How does a binder hold a surface that is part oily and part polar? The site on this target, a DUF4911 domain-containing protein from Erysipelothrix, sets hydrophobic loop residues beside strands bearing glutamines and a lysine. A nanobody must cover the former while offering hydrogen-bond partners to the latter.

Target sequence: MIQISSPLKRDFIKGLFEDYEVEGFVYTLEKEQGIKLIYSVNKPDQMDRAIRLFKDRIKESDLGRTLFFQVVEI

Starting nanobody: QVQLVETGGGLVQPGGSLRLSCTASGFISDDAVMTWYRQAPGKQRELVAVIFSLDNETNYTDSVRGRFTISRDNTKNMVYLQMNSLKPEDTAVYYCNVDYNESWGQGTQVTVSS

The structures and binding effects described here, however believable, are computed rather than measured. Residues are numbered sequentially along each chain, not by an antibody scheme. Every swap is in the binder, and each variant is built on and compared with the best design so far, the incumbent.

What does E57K do in CDR2, where the binder's E57 only grazes target Q70?

Result: Predicted binding is essentially unchanged, and the starting design stays. K57 finds no lasting contact, so the charge reversal probably has little to act on in this pose.

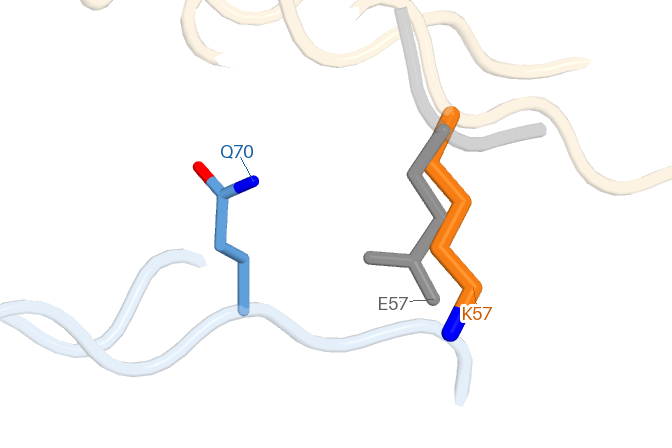
E57K near target Q70, with the old side chain gray, the new one orange and target residues blue. Here and below, any dashes link polar atoms that lie close in one sampled model; the text follows the consensus of the predictions, so the two can differ.

What about D31E+F52Y+E57K? In CDR1, D31 hydrogen-bonds to target Q3 and forms a salt bridge with K36. In CDR2, F52 rests against target F69 and Q70, and E57 brushes Q70.

Result: The combination is expected to hurt, and it yields no reliable pose. The longer E31 may fit its polar partners poorly, but that swap is not tested alone.

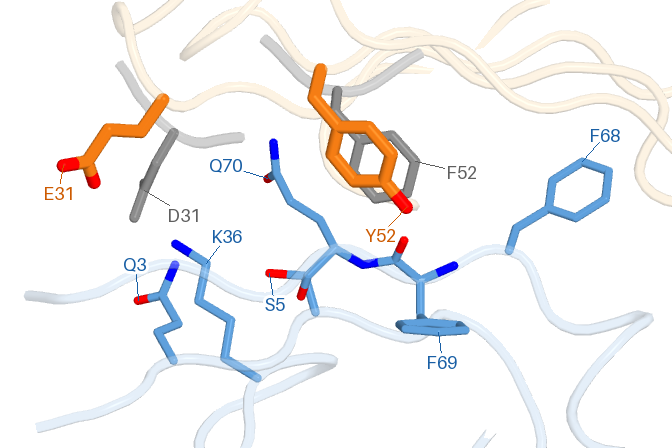
F52Y and D31E with target Q3, K36, F69 and Q70.

How does T35W+D99I fare? The binder's T35, in CDR1, lies against target P7, while D99, in CDR3, skims target G34, I35 and K36.

Result: Predicted binding is reduced, and the complex cannot be modelled with confidence. Tryptophan may be too bulky beside P7, though the loss of D99's charge could also matter.

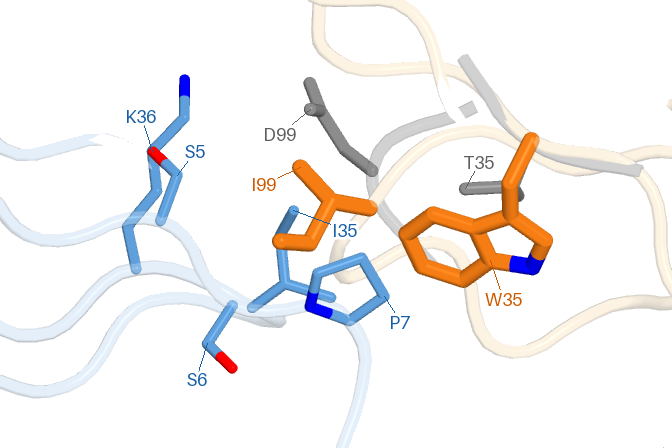
D99I and T35W laid onto the incumbent's pose, near target P7, I35 and K36.

What happens with F52Y+L54R+N59Q, all in CDR2? F52 contacts target F69 and Q70, L54 covers V72, and N59 leans on F68.

Result: Predicted binding is stronger, and this becomes the incumbent. Y52 keeps the old contacts and adds target S5. Both Y52 and Q59 hydrogen-bond to the backbone of target F69, while Q59 stays on F68 and R54 on V72. Elsewhere, E57 gains a hydrogen bond to target Q70, and D31's backbone gains one to K36. Adding polar bonds while preserving packing likely explains the gain, though no single swap can claim it.

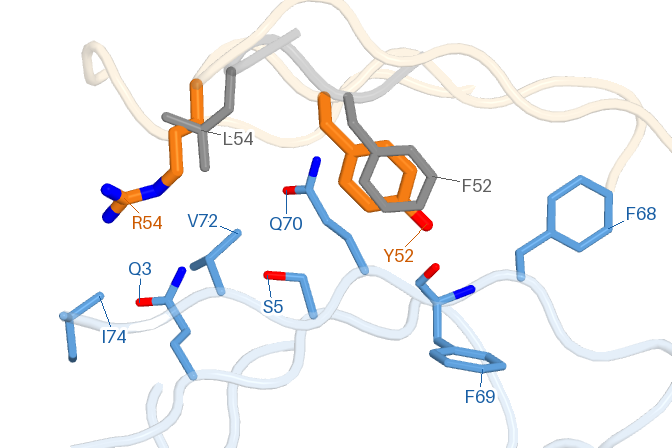
F52Y and L54R with target S5, F69, Q70 and V72.

What comes of D99Y+Y100F in CDR3? D99 lightly touches target I35 and K36, and Y100 sits against I35.

Result: Predicted binding is much weaker, with no trustworthy pose. Removing an acid and placing two rings side by side may crowd this loop or change its shape.

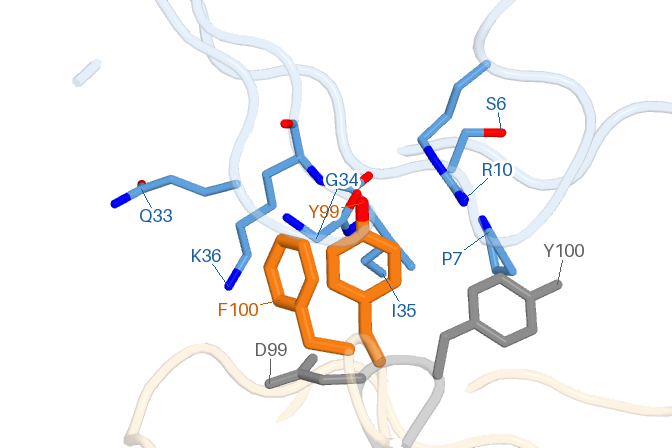
D99Y and Y100F laid onto the incumbent's pose, near target I35 and K36.

How about V50I+Y52L+Y100F? In CDR2, V50 meets target P7 and F68, and Y52 spans S5, F69 and Q70, bonding to the F69 backbone. Y100 contacts target I35.

Result: These swaps are expected to hurt badly, and no convincing pose emerges. Leucine cannot make Y52's hydrogen bond, which is one plausible cause among three changes.

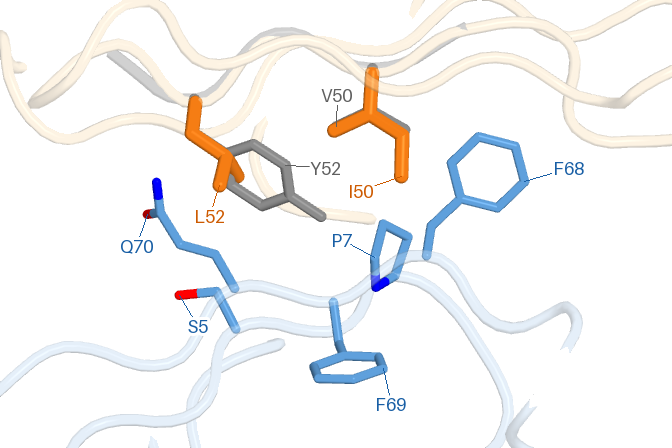
Y52L and V50I laid onto the incumbent's pose, near target P7, F68, F69 and Q70.

What does R54D+D55T+Q59L do to CDR2? R54 lies on target V72, D55 hydrogen-bonds to Q70, and Q59 touches F68 while bonding to the F69 backbone.

Result: Predicted binding is sharply reduced, and the pose is uncertain. Aspartate offers little carbon surface to V72, and leucine has no polar group for F69, so several supports may fail together.

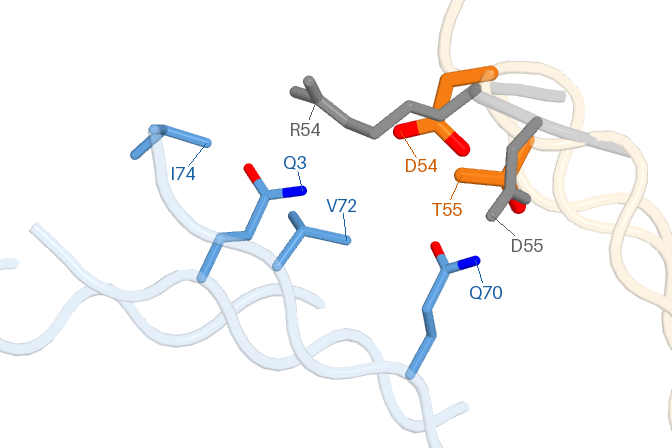
R54D and D55T laid onto the incumbent's pose, near target Q70 and V72.

And V33A+Y52R+Y100F? V33, in CDR1, and Y100 both press on target I35, while Y52 holds S5, F69 and Q70.

Result: The variant has far weaker predicted binding and no dependable pose. Alanine probably covers less of I35, and flexible arginine may be a poor substitute for a flat ring.

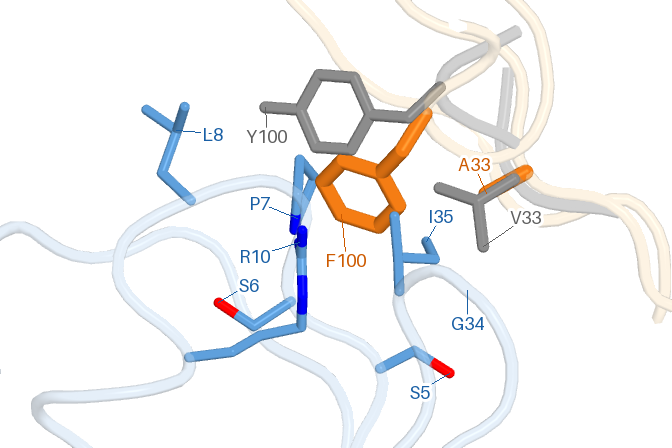
Y100F and V33A laid onto the incumbent's pose, near target P7, G34 and I35.

What follows from D55V+D99N+Y100F? D55 bonds to target Q70, D99 grazes I35 and K36, and Y100 rests on I35.

Result: Predicted binding is greatly reduced, again without a credible pose. Valine's side chain cannot hydrogen-bond to Q70. Y100F is common to four large losses, which makes it suspect, but it never appears alone.

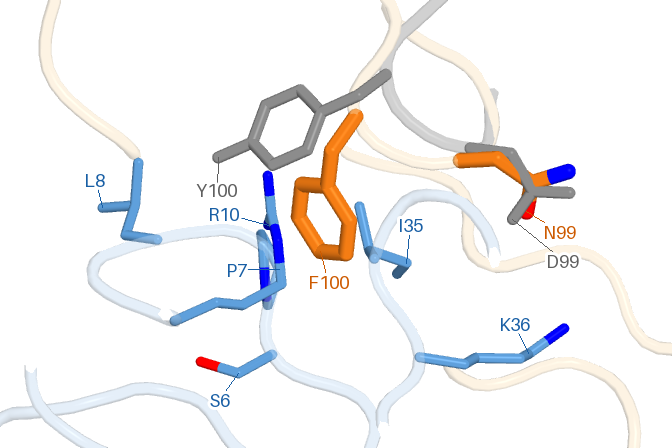
Y100F and D99N laid onto the incumbent's pose, near target I35 and K36.

What does Y100D do by itself, replacing the CDR3 ring that lies against target I35?

Result: Predicted binding is greatly improved, making this the incumbent. D100 contacts target G34 as well as I35, although the binder's D31 loses its salt bridge with K36. A compact side chain may fit this loop better, and the acid may suit nearby target R10, but no salt bridge to it appears. The contacts alone do not explain so large a gain.

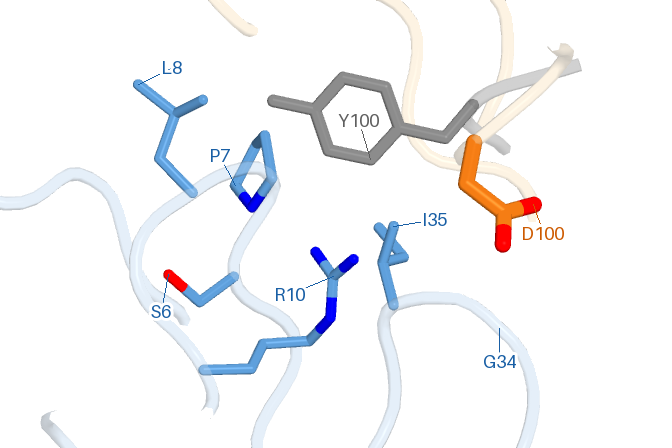
Y100D with target R10, G34 and I35.

What is the effect of R54G, given that R54 lies across target V72?

Result: This single swap is expected to hurt severely. G54 makes no lasting contact, and D31 loses its bond to target Q3 and its packing against K36, while V50 picks up P7. The arginine's long carbon stem probably covers V72 and steadies the pose, and glycine may also loosen CDR2.

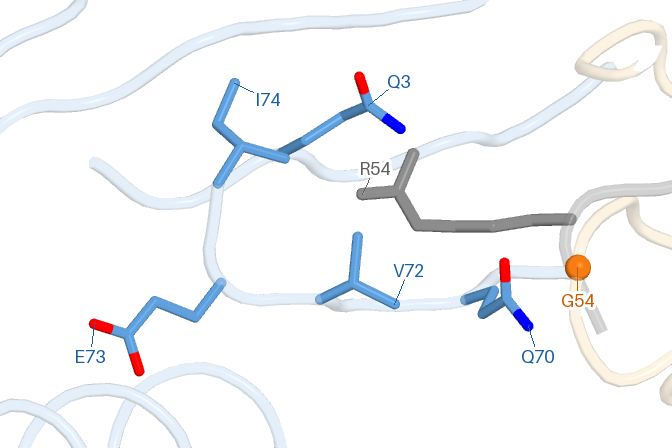
R54G with target Q3, Q70 and V72.

How does S53L+D55N perform in CDR2? S53 has no steady partner on the target, and D55 hydrogen-bonds to Q70.

Result: Predicted binding is improved, and the pair is carried forward. N55 keeps the Q70 bond, L53 stays clear of the target, and D99 now settles against target I35. A neutral amide may sit more comfortably beside the acidic E57, or leucine may shape the loop, but the two effects cannot be separated.

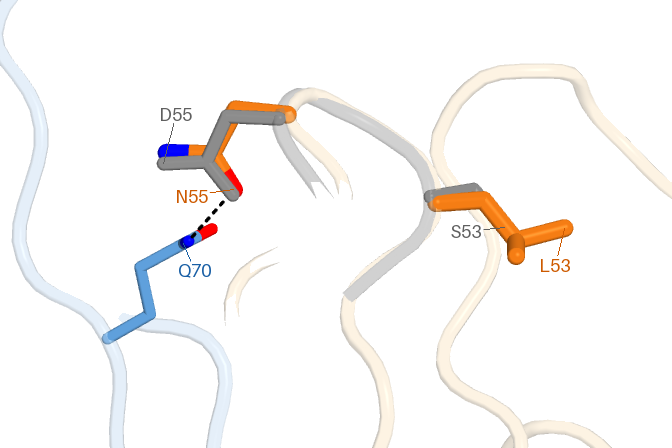
D55N and S53L with target Q70.

What about Y52F+E57L+D100S? Y52 bonds to the target's F69 backbone while contacting S5, F69 and Q70. E57 bonds to Q70, and D100 meets G34 and I35.

Result: Much weaker binding is predicted. F52 retains the packing and L57 lies against Q70, but both hydrogen bonds vanish, and S100 merely brushes I35. Packing alone seems insufficient, though the change at position 100 may share the blame.

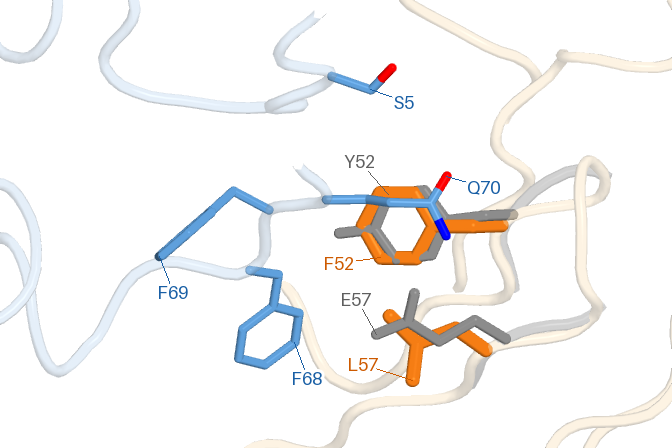
Y52F and E57L with target S5, F69 and Q70.

What happens when E57N+Q59N shortens two CDR2 side chains? E57 bonds to target Q70, and Q59 to the F69 backbone while touching F68.

Result: Predicted binding is heavily reduced. N57 hardly reaches Q70, and N59 keeps F68 but loses the backbone bond. D99 leaves target I35, and D31 trades packing on K36 for a salt bridge. New bonds from Y52 to the backbones of target S5 and F68 do not compensate, suggesting that reach matters at 57, 59 or both.

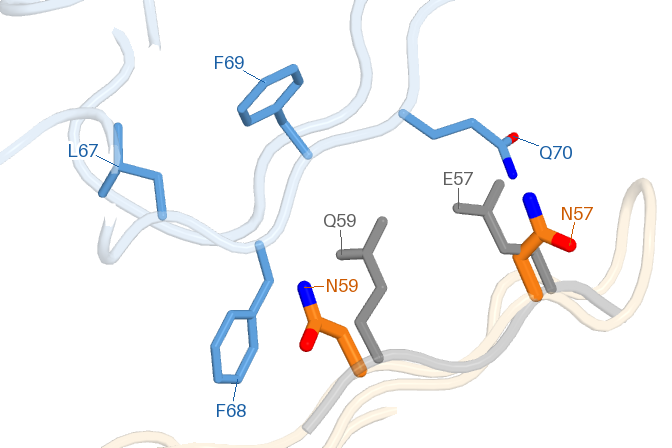
Q59N and E57N with target F68, F69 and Q70.

How does R54Y+E57P+D100S turn out? R54 covers target V72, E57 bonds to Q70, and D100 contacts G34 and I35.

Result: The set is expected to hurt considerably. Y54 still covers V72 and adds a bond from its backbone to Q70, and D31 regains the K36 salt bridge. However, P57 and N55 make no bond to Q70, D31 loses its bond to Q3, and S100 only skims target R10 and I35. These losses probably outweigh the gains, and proline may distort CDR2.

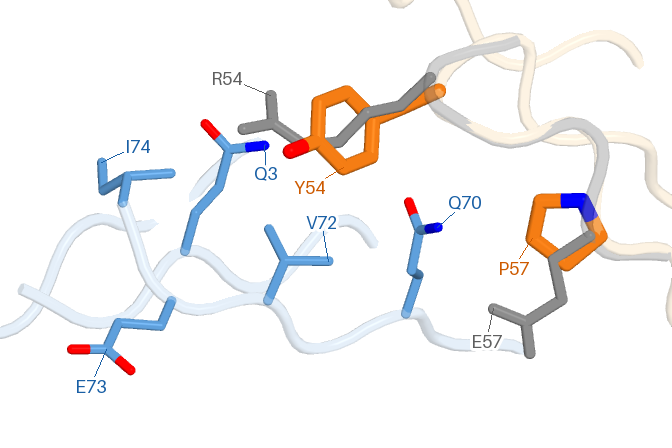
R54Y and E57P with target Q3, Q70 and V72.

What does D100I do, where the aspartate sits against target G34 and I35?

Result: Predicted binding is weaker. I100 keeps both contacts and adds target R10, so touching more is not enough. A carboxylate likely suits the neighborhood of that arginine better than a hydrocarbon does.

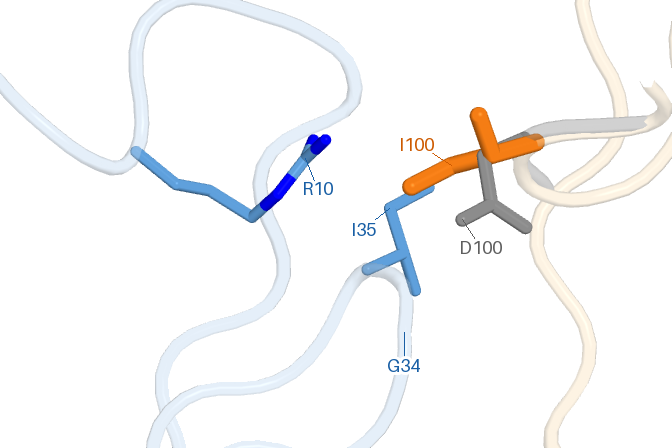
D100I with target R10, G34 and I35.

And Y52D+R54K+D100N? Y52 engages target S5, F69 and Q70, R54 rests on V72, and D100 on G34 and I35.

Result: Predicted binding is far weaker, and no firm pose is found. Losing the ring at 52 is the most drastic change, but neutralizing D100 or replacing R54 may contribute.

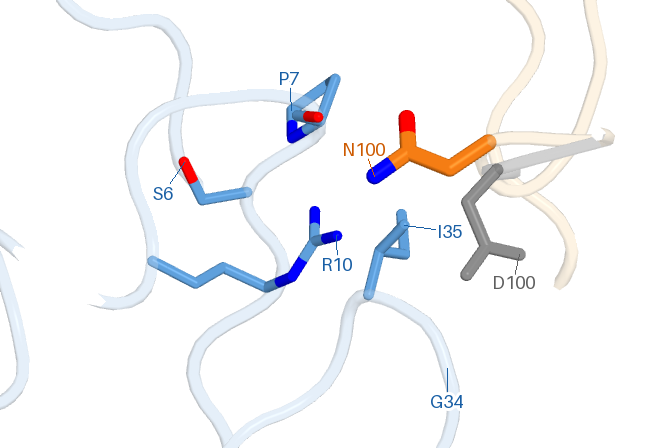
D100N laid onto the incumbent's pose, near target R10, G34 and I35.

The best design overall carries F52Y+S53L+L54R+D55N+N59Q+Y100D. Its predicted binding is far stronger than the starting nanobody's, and its interface is modelled with confidence.

Final sequence: QVQLVETGGGLVQPGGSLRLSCTASGFISDDAVMTWYRQAPGKQRELVAVIYLRNNETQYTDSVRGRFTISRDNTKNMVYLQMNSLKPEDTAVYYCNVDDNESWGQGTQVTVSS

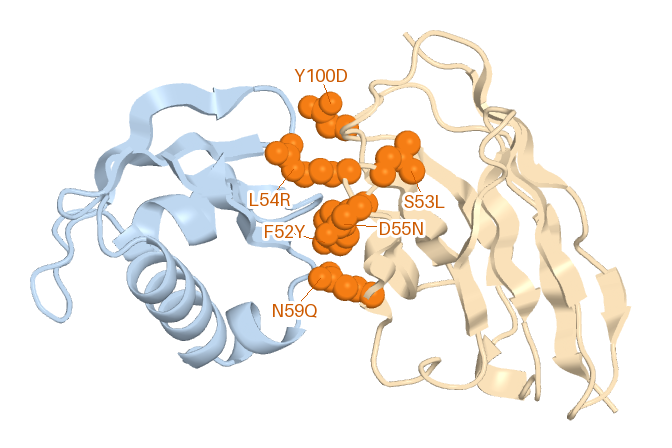
The final complex, with the target pale blue, the binder pale orange and side chains that differ from the start as orange spheres.

So what does this target want? The predictions favor a CDR2 that combines packing with hydrogen bonds: tyrosine at 52 and glutamine at 59 for the target's F69 backbone, asparagine at 55 and glutamate at 57 for Q70, and a substantial side chain such as arginine at 54 over V72. Most of these preferences come from grouped swaps. In CDR3 they favor aspartate at 100, against target G34 and I35, over tyrosine or isoleucine.

The rest of the modelled interface keeps its starting residues. The binder's V33 and D99 meet target I35, T35 meets P7, V50 meets F68, and framework L47 covers P7, L8 and F68. D31 holds target Q3 and K36, though its salt bridge appears dispensable. The predictions argue against glycine at 54, bulky hydrophobic residues at 100 and, more tentatively, swaps that shorten or remove the polar groups reaching target F69 and Q70.